# Side-chain swaps in a nanobody against antibiotic biosynthesis monooxygenase

The target is an antibiotic biosynthesis monooxygenase from Pseudomonadota.

Target sequence: MIHVIAIITAKPGKRAEILKNFKDNVPAVHAEKGCIEYGATVDVEGGPFAKFGPDTFVVVEKWETMEDLKAHGASEHMKAYGAKNKDLVANRAVHVLSPA

Starting nanobody, numbered sequentially along the chain: AVQLQASGGGFVQPGGSLRLSCAASGFRLSMYNIGWFRQAPGKEREFVSYINPDGSTTYYADSVKGRFTISRDNSKNTVYLQMNSLRAEDTATYYCAKGDVFYSPSDLEGYAYWGQGTQVTVSS

Predicted structure:
């Protein structure tokens, strides 16, 4: 099992547009072999918790194998999704994790 | 295409019972959230039941609560739907599919790996 935390920072005012493109791509990702979990998250409102900020969202993922994650990254729908977001993303930090 | 195959359907009288099976070929079902849906001709697929990977969380549509039981046996790579006290309105094609934790258990948009389904017919 492979976990992924992808921290995506949009250019100012562009987060909602990236999230729409993300949502439109979800059915294709869910249909991939080995996709266990794949969804976008944002900071909760309020509370004492550290925050990523209003321009950032985090994609939380689980994949059955590293091979499945590699196929995901090479897929045509992910290439198309990346192209739609090319001028909308300010920064991306992707962490690929194993269970402890 | 990756698919989950539902089986075990058939013809049964009202008040009868059936057990449906959901199976995967070539991958481990134990990592996945699984939902059961059903569809009568001319209607949309409707949610029936849901089970998480270790079986600790289950959900049921109100129309089946108390009559249907979802379970899993990960050693057999299978999810089951035990259907008791069957009624004519339970007549449908039954499907199992893979869900995602970021969607409500009843939200069709969160599901993938749809297969052919299995027919359940409840008639006197």
């Amino acid at each position: 099992m492979i976990h992924v935390i992808a921290i995506i920072t949009a250019k100012p005012g562009k987060r909602a547009e990236i999230l729409k493109n993300f949502k439109d791509n979800v059915p294709a990702v869910h249909a991939e072999k080995g996709c266990i979990e794949y969804g976008a998250t944002v900071d909760v409102e309020g509370g004492p918790f550290a925050k990523f900020g209003p321009d950032t969202f985090v994609v939380v993922e689980k994949w059955e194998t590293m091979e499945d994650l590699k196929a995901h990254g090479a897929s045509e729908h992910m290439k198309a999704y990346g192209a739609k977001n090319k001028d909308l993303v300010a920064n991306r930090a992707v962490h690929v994790l194993s269970p402890a | 295409a990756v698919q989950l195959q539902a089986s075990g359907g058939g013809f049964v009288q009202p008040g009868g019972s059936l057990r449906l099976s959901c199976a995967a070929s070539g991958f481990r079902l134990s990592m996945y959230n699984i939902g059961w849906f059903r569809q009568a001709p001319g209607k949309e697929r409707e949610f029936v039941s849901y089970i998480n990977p270790d079986g600790s969380t289950t959900y049921y549509a109100d129309s089946v609560k108390g009559r249907f039981t979802i379970s899993r046996d990960n050693s057999k790579n299978t999810v089951y739907l035990q259907m008791n006290s069957l009624r004519a309105e339970d007549t449908a094609t039954y499907y199992c599919a893979k869900g995602d934790v970021f969607y409500s258990p009843s939200d069709l948009e969160g599901y993938a790996y749809w297969g052919q389904g299995t027919q359940v017919t409840v008639s006197s």

All structures and binding effects described here come from computation, not measurement.

## Trial 1: K98E

Each trial modifies the template, the best design so far, which is initially the starting nanobody. K98E replaces Lys98 in the binder's CDR3 loop, which hydrogen-bonds to the backbone of target His30 and Cys35.

The swap seems to diminish predicted affinity greatly, and no reliable pose emerges. Lysine probably donates to backbone carbonyls, which glutamate would repel.

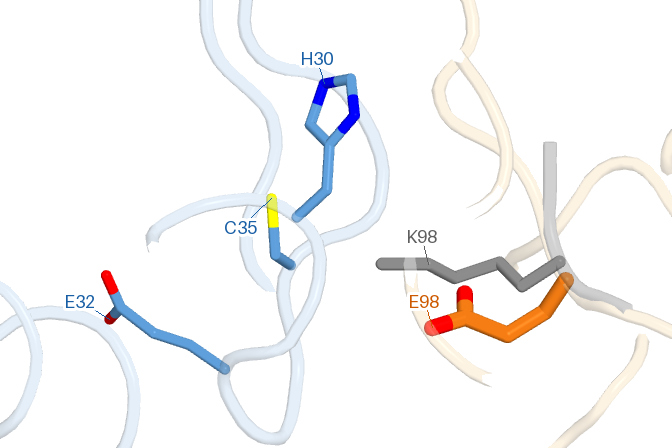
K98E overlaid on the template's pose, with the old side chain gray, the new one orange, and target His30, Glu32 and Cys35 blue. In every panel, a dashed line is a polar contact in that particular model; the description keeps to bonds found in a majority of the models.

## Trial 2: Y103I and G110T

Binder Tyr103 rests against the target's helical Val26 and His30, while binder Gly110 only grazes that histidine.

Prediction classifies this mutant as strongly affinity-reducing. It cannot be placed with confidence. Losing the aromatic ring or the glycine's flexibility could be responsible.

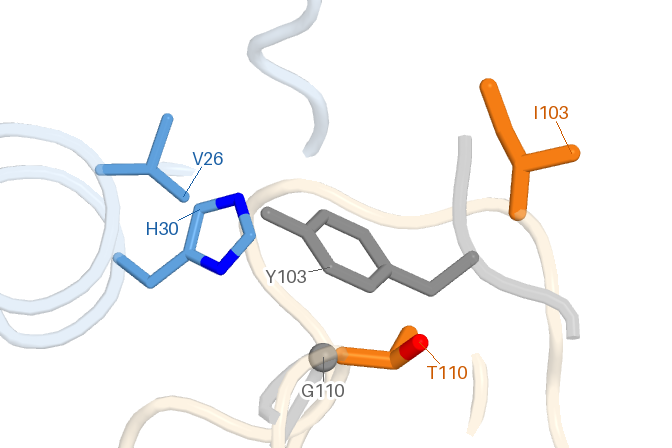
Y103I and G110T overlaid on the template's pose beside target Val26 and His30.

## Trial 3: F27P

Phe27, in the binder's CDR1 loop, makes only marginal contact with target Glu64.

The F27P variant is predicted to engage the target less strongly than the template. Its pose is uncertain, and so slight an original contact does not explain the loss.

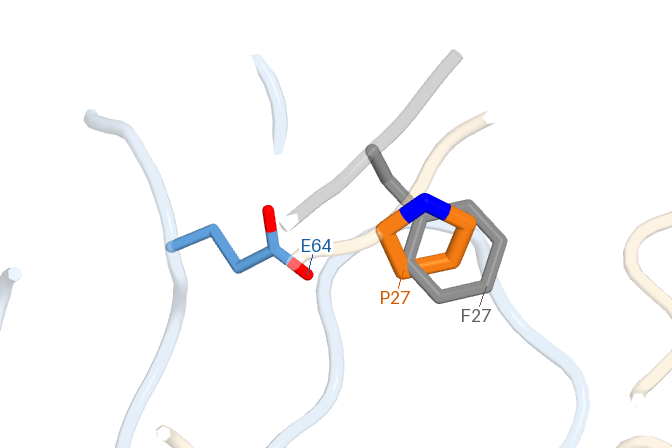
F27P beside target Glu64.

## Trial 4: R28T and D100S

Binder Arg28 brushes target Glu64. Binder Asp100 lies against target His30 and Glu37, hydrogen-bonding to His30 and the Tyr38 backbone.

In predicted binding, the pair makes the binder far superior, and this variant becomes the template. Thr28 hydrogen-bonds to target Glu64 through both backbone and side chain. Binder Ser100, Asn33 and the Val101 backbone all bond to target Glu37, although Tyr103 loses target Val26. Removing a negative charge beside Glu37 plausibly helps, but neither swap is tested alone.

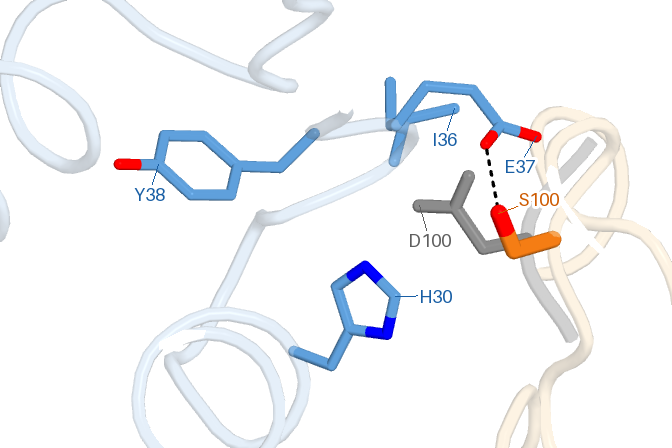
D100S among target His30, Ile36, Glu37 and Tyr38.

## Trial 5: Y32M and A112Y

Binder Tyr32 leans on target Ile36 and hydrogen-bonds to Glu64. Binder Ala112 sits against target His30.

Together the swaps seem to cut computed affinity sharply, leaving no dependable pose. Methionine lacks the bonding hydroxyl, and tyrosine may be too large for position 112.

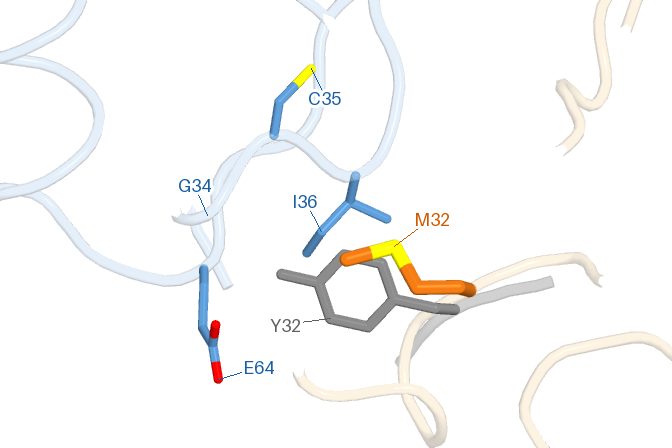
Y32M near target Gly34, Cys35, Ile36 and Glu64.

## Trial 6: S100T and F102I

Binder Ser100 hydrogen-bonds to target Glu37, and Phe102 covers the target's strand residues Tyr38, Gly39 and Val60.

The mutant's predicted class is strongly affinity-reducing, with its placement unresolved. Both new residues branch at the beta carbon, which may crowd the loop, and isoleucine offers no flat ring.

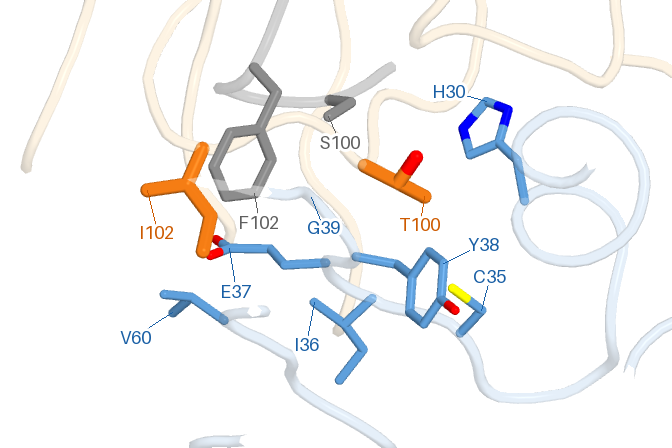
S100T and F102I near target Glu37, Tyr38, Gly39 and Val60.

## Trial 7: V101P

Binder Val101 touches target Glu37 and hydrogen-bonds to it through its own backbone.

The V101P variant is expected to engage the target far less strongly than the template. No convincing complex is found. Proline has no amide hydrogen, so it probably forfeits the backbone bond.

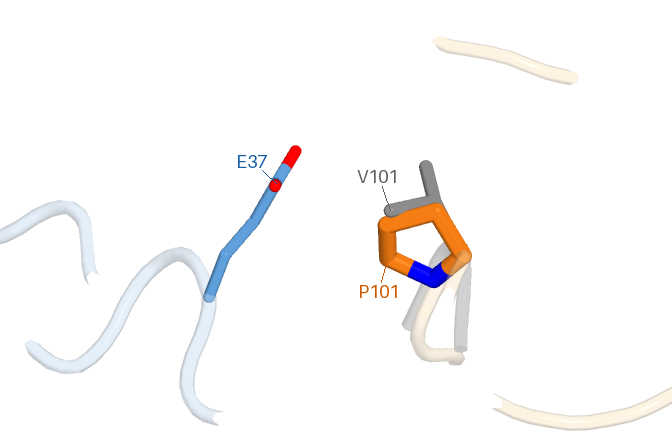
V101P beside target Glu37.

## Trial 8: K98D and S100G

Binder Lys98 bonds to the target backbone at His30 and Cys35, and binder Ser100 to target Glu37.

For binding, the model rates this pair far inferior to the template and settles on no pose. As in trial 1, an acid likely suits position 98 poorly, though losing the serine hydroxyl may also matter.

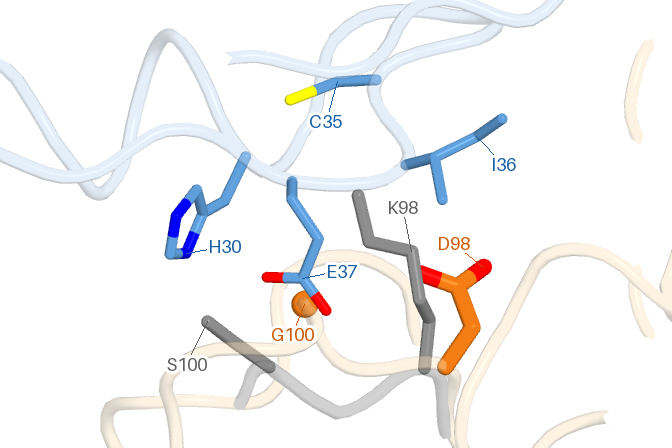
K98D and S100G overlaid on the template's pose near target His30, Cys35 and Glu37.

## Trial 9: F27P and V101S

Binder Phe27 skims target Glu64, while binder Val101 contacts target Glu37 through packing and a backbone hydrogen bond.

The pair seems to enhance predicted affinity, and both swaps enter the template. Ser101 keeps the backbone bond and adds a side-chain bond to Glu37, whereas Pro27 stays peripheral. Binder Phe102 gains target Glu37 and Tyr103 regains target Val26, but Thr28 loses its backbone bond. Since F27P alone fares worse in trial 3, serine is the likelier contributor, although that trial uses a different template.

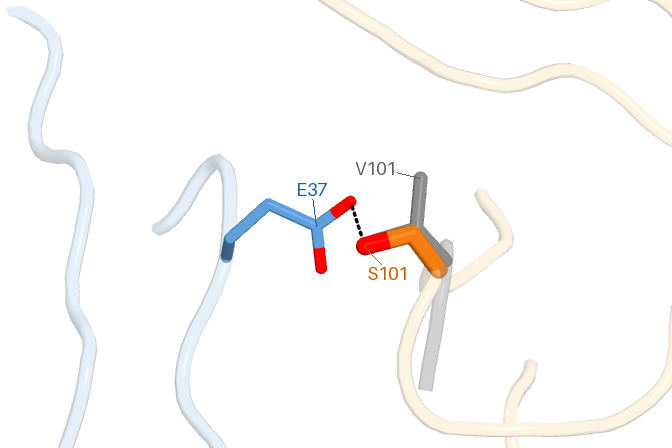
V101S beside target Glu37.

## Trial 10: P27R

Binder Pro27 scarcely reaches target Glu64.

P27R is classified by prediction as roughly affinity-neutral, so the template keeps proline. Arg27 forms a salt bridge with target Glu64 but approaches the target's positive Lys33, and binder Met31 loses its Glu64 contact. These effects may cancel.

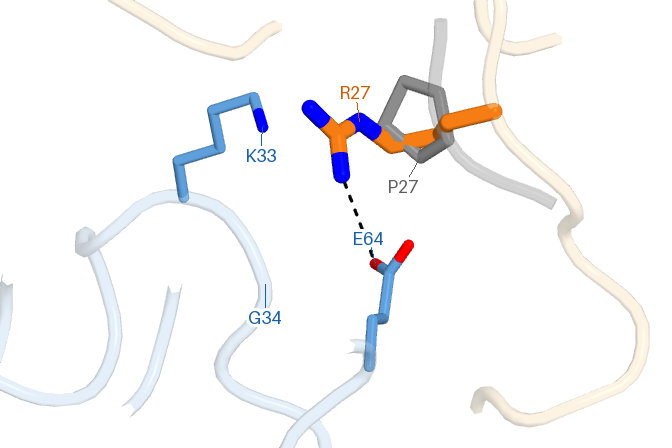
P27R near target Lys33, Gly34 and Glu64.

## Trial 11: S100P and F102V

Binder Ser100 bonds to target Glu37, while Phe102 spans target Glu37, Tyr38, Gly39, Thr41 and Val60.

This variant is modelled as engaging the target much less strongly than the template, without a trustworthy pose. Proline removes a hydroxyl and constrains the loop, and valine is probably too short to cover the strands.

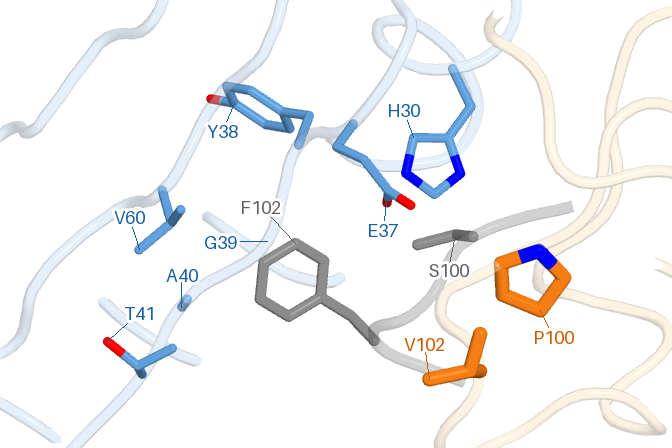
S100P and F102V overlaid on the template's pose near target Glu37, Tyr38, Gly39, Thr41 and Val60.

## Trial 12: G99S and Y103M

Binder Gly99 lightly touches target Ile36, and binder Tyr103 packs against target Val26 and His30.

In predicted binding, these swaps make the binder inferior to the template. Ser99 adds no firm contact and Met103 merely grazes His30, although binder Ala112 picks up target Ala31. Reduced packing on the helix is a plausible cause.

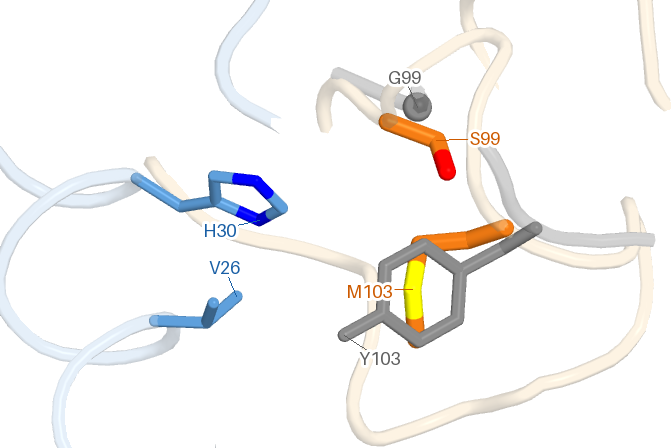
G99S and Y103M with target Val26 and His30.

## Trial 13: F102Y and Y113P

Binder Phe102 covers the target's strand patch around Gly39. Binder Tyr113 rests on target Ala31 and hydrogen-bonds to the backbone of Glu32 and Gly34.

The pair seems to lower modelled affinity drastically, and the pose is undetermined. Proline cannot reproduce the tyrosine's bonds, while an extra hydroxyl at 102 may fit poorly.

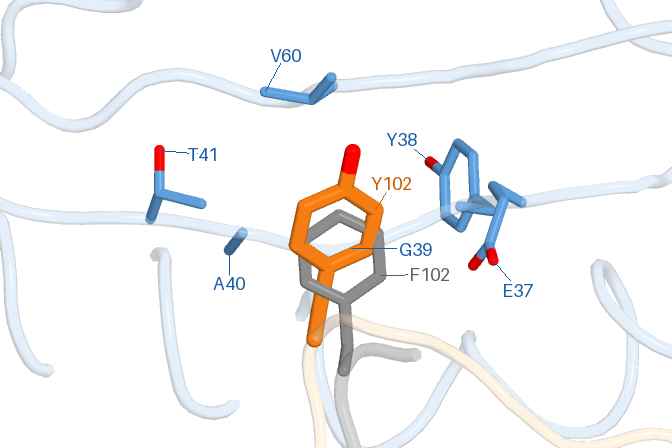
F102Y near target Glu37, Tyr38, Gly39, Thr41 and Val60.

## Trial 14: Y32R and S101P

Binder Tyr32 contacts target Ile36 and bonds to Glu64. Binder Ser101 holds target Glu37 through backbone and side chain.

The computed classification is strongly affinity-reducing, with no secure placement. Proline at 101 could suffice to explain this, given trial 7, so the arginine's effect remains unknown.

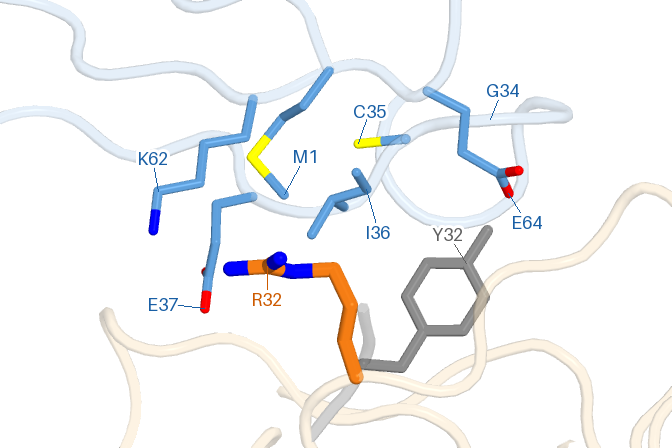
Y32R overlaid on the template's pose near target Ile36, Glu37, Lys62 and Glu64.

## Trial 15: M31Y and P105L

Binder Met31 nestles against target Met1, Ile36 and Glu64. Binder Pro105 has no persistent target contact.

The variant is predicted to engage the target less strongly than the template. Tyr31 keeps the same partners and Leu105 gains none, so the contacts leave the decline unexplained.

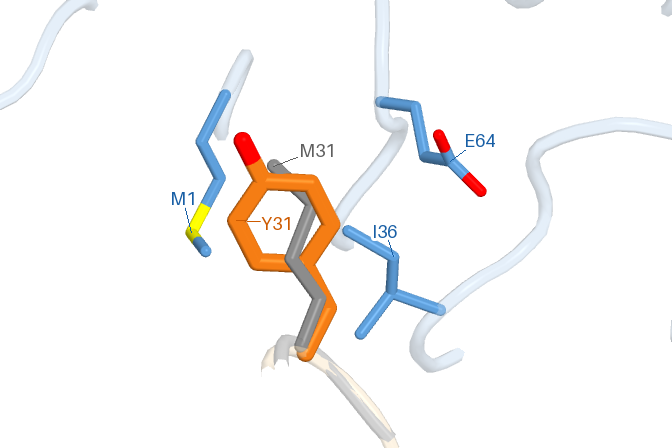
M31Y among target Met1, Ile36 and Glu64.

## Trial 16: M31I and F102Q

Binder Met31 touches target Met1, Ile36 and Glu64, while Phe102 lies across the target's strands.

In expected binding, the pair leaves the binder far inferior to the template. Ile31 retains its partners. Gln102 bonds to the backbone of target Gly39 and Val60 but packs only against Gly39, and binder Tyr103 loses target Val26. Polar bonds apparently cannot replace broad aromatic packing, though M31I may contribute.

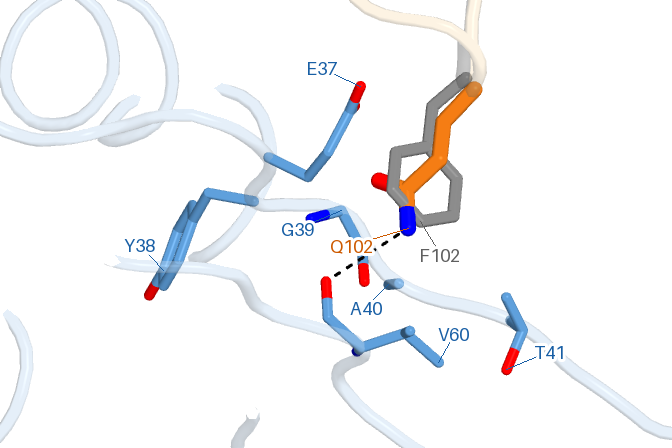
F102Q near target Glu37, Tyr38, Gly39, Thr41 and Val60.

## Trial 17: Y113H

Binder Tyr113 sits on target Ala31 and bonds to the loop backbone at target Glu32 and Gly34.

Y113H seems to diminish predicted affinity greatly. His113 still touches Ala31 but makes neither bond, and binder Val2 loses target Lys33. Histidine is probably too short to reach the loop backbone.

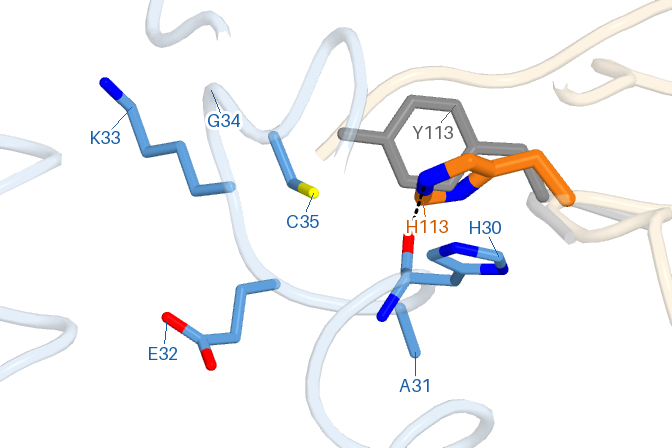
Y113H near target Ala31, Glu32, Lys33 and Gly34.

## Trial 18: Y113W

Y113W replaces the same binder tyrosine, with its contacts to target Ala31, Glu32 and Gly34.

Prediction classifies the mutant as affinity-enhancing, and it becomes the template. Trp113 rests on target Ala31 and bonds to the backbone of Ala31 and Glu32. Binder Thr28 gains backbone and side-chain bonds to target Glu64, while Tyr103 loses target Val26. The indole likely combines a broad surface with a donor that reaches the backbone.

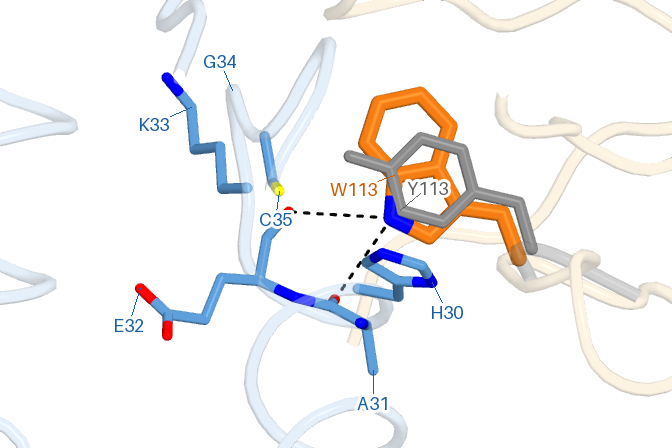
Y113W near target Ala31, Glu32, Lys33 and Gly34.

## Trial 19: Y32H and S101Y

Binder Tyr32 packs against target Ile36 and Glu64, bonding to the latter. Binder Ser101 bonds to target Glu37 through backbone and hydroxyl.

The variant is computed to engage the target less strongly than the template. His32 keeps the Glu64 bond but packs only against Ile36, and Tyr101 trades the side-chain bond for packing. Binder Thr28 loses a bond to Glu64, and Phe102 its Glu37 contact. A looser hold on both target glutamates may explain the decline.

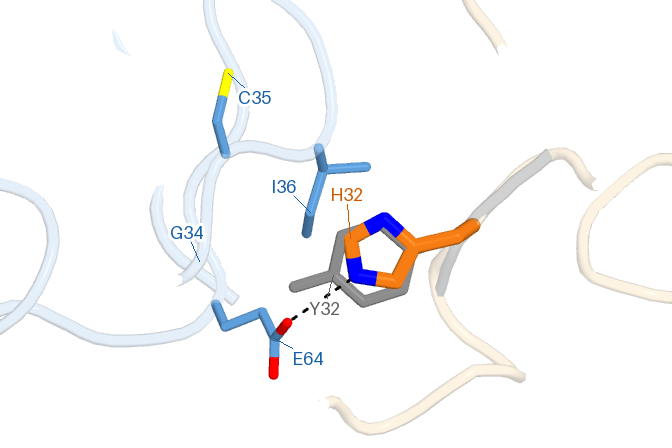
Y32H near target Gly34, Cys35, Ile36 and Glu64.

## What the target wants from a binder

The best design is the trial 18 variant, which carries F27P, R28T, D100S, V101S and Y113W. It has a confidently modelled interface and is predicted to bind far better than the start.

Its sequence: AVQLQASGGGFVQPGGSLRLSCAASGPTLSMYNIGWFRQAPGKEREFVSYINPDGSTTYYADSVKGRFTISRDNSKNTVYLQMNSLRAEDTATYYCAKGSSFYSPSDLEGYAWWGQGTQVTVSS

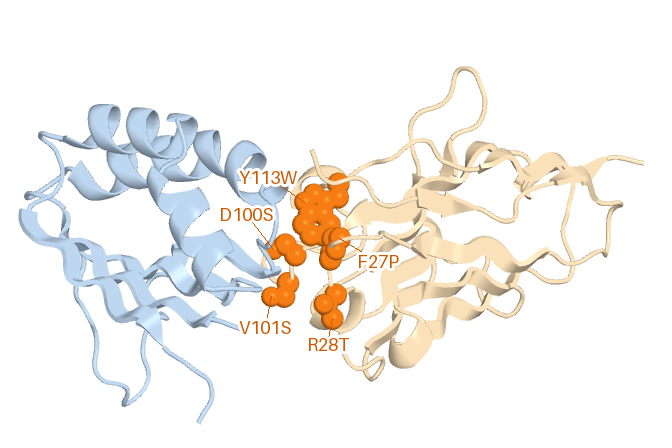
The whole final complex, with the target pale blue, the binder pale orange and side chains that differ from the start as orange spheres.

The predictions favor small, neutral hydrogen-bond donors facing the target's glutamates: binder Ser100 and Ser101, supported by Asn33, at Glu37, and binder Thr28 at Glu64. They also favor longer donors, binder Lys98 and Trp113, that reach the target backbone between His30 and Cys35. Binder aromatics supply much of the packing, with Phe102 on the strands, Tyr103 on the helix, and Tyr32 joining Met31 against target Ile36.

Single swaps argue against glutamate at binder position 98, proline at 101 and histidine at 113. Paired swaps suggest, less conclusively, avoiding an acid at 100, bulk at 112, and replacement of the rings at 32, 102 and 103.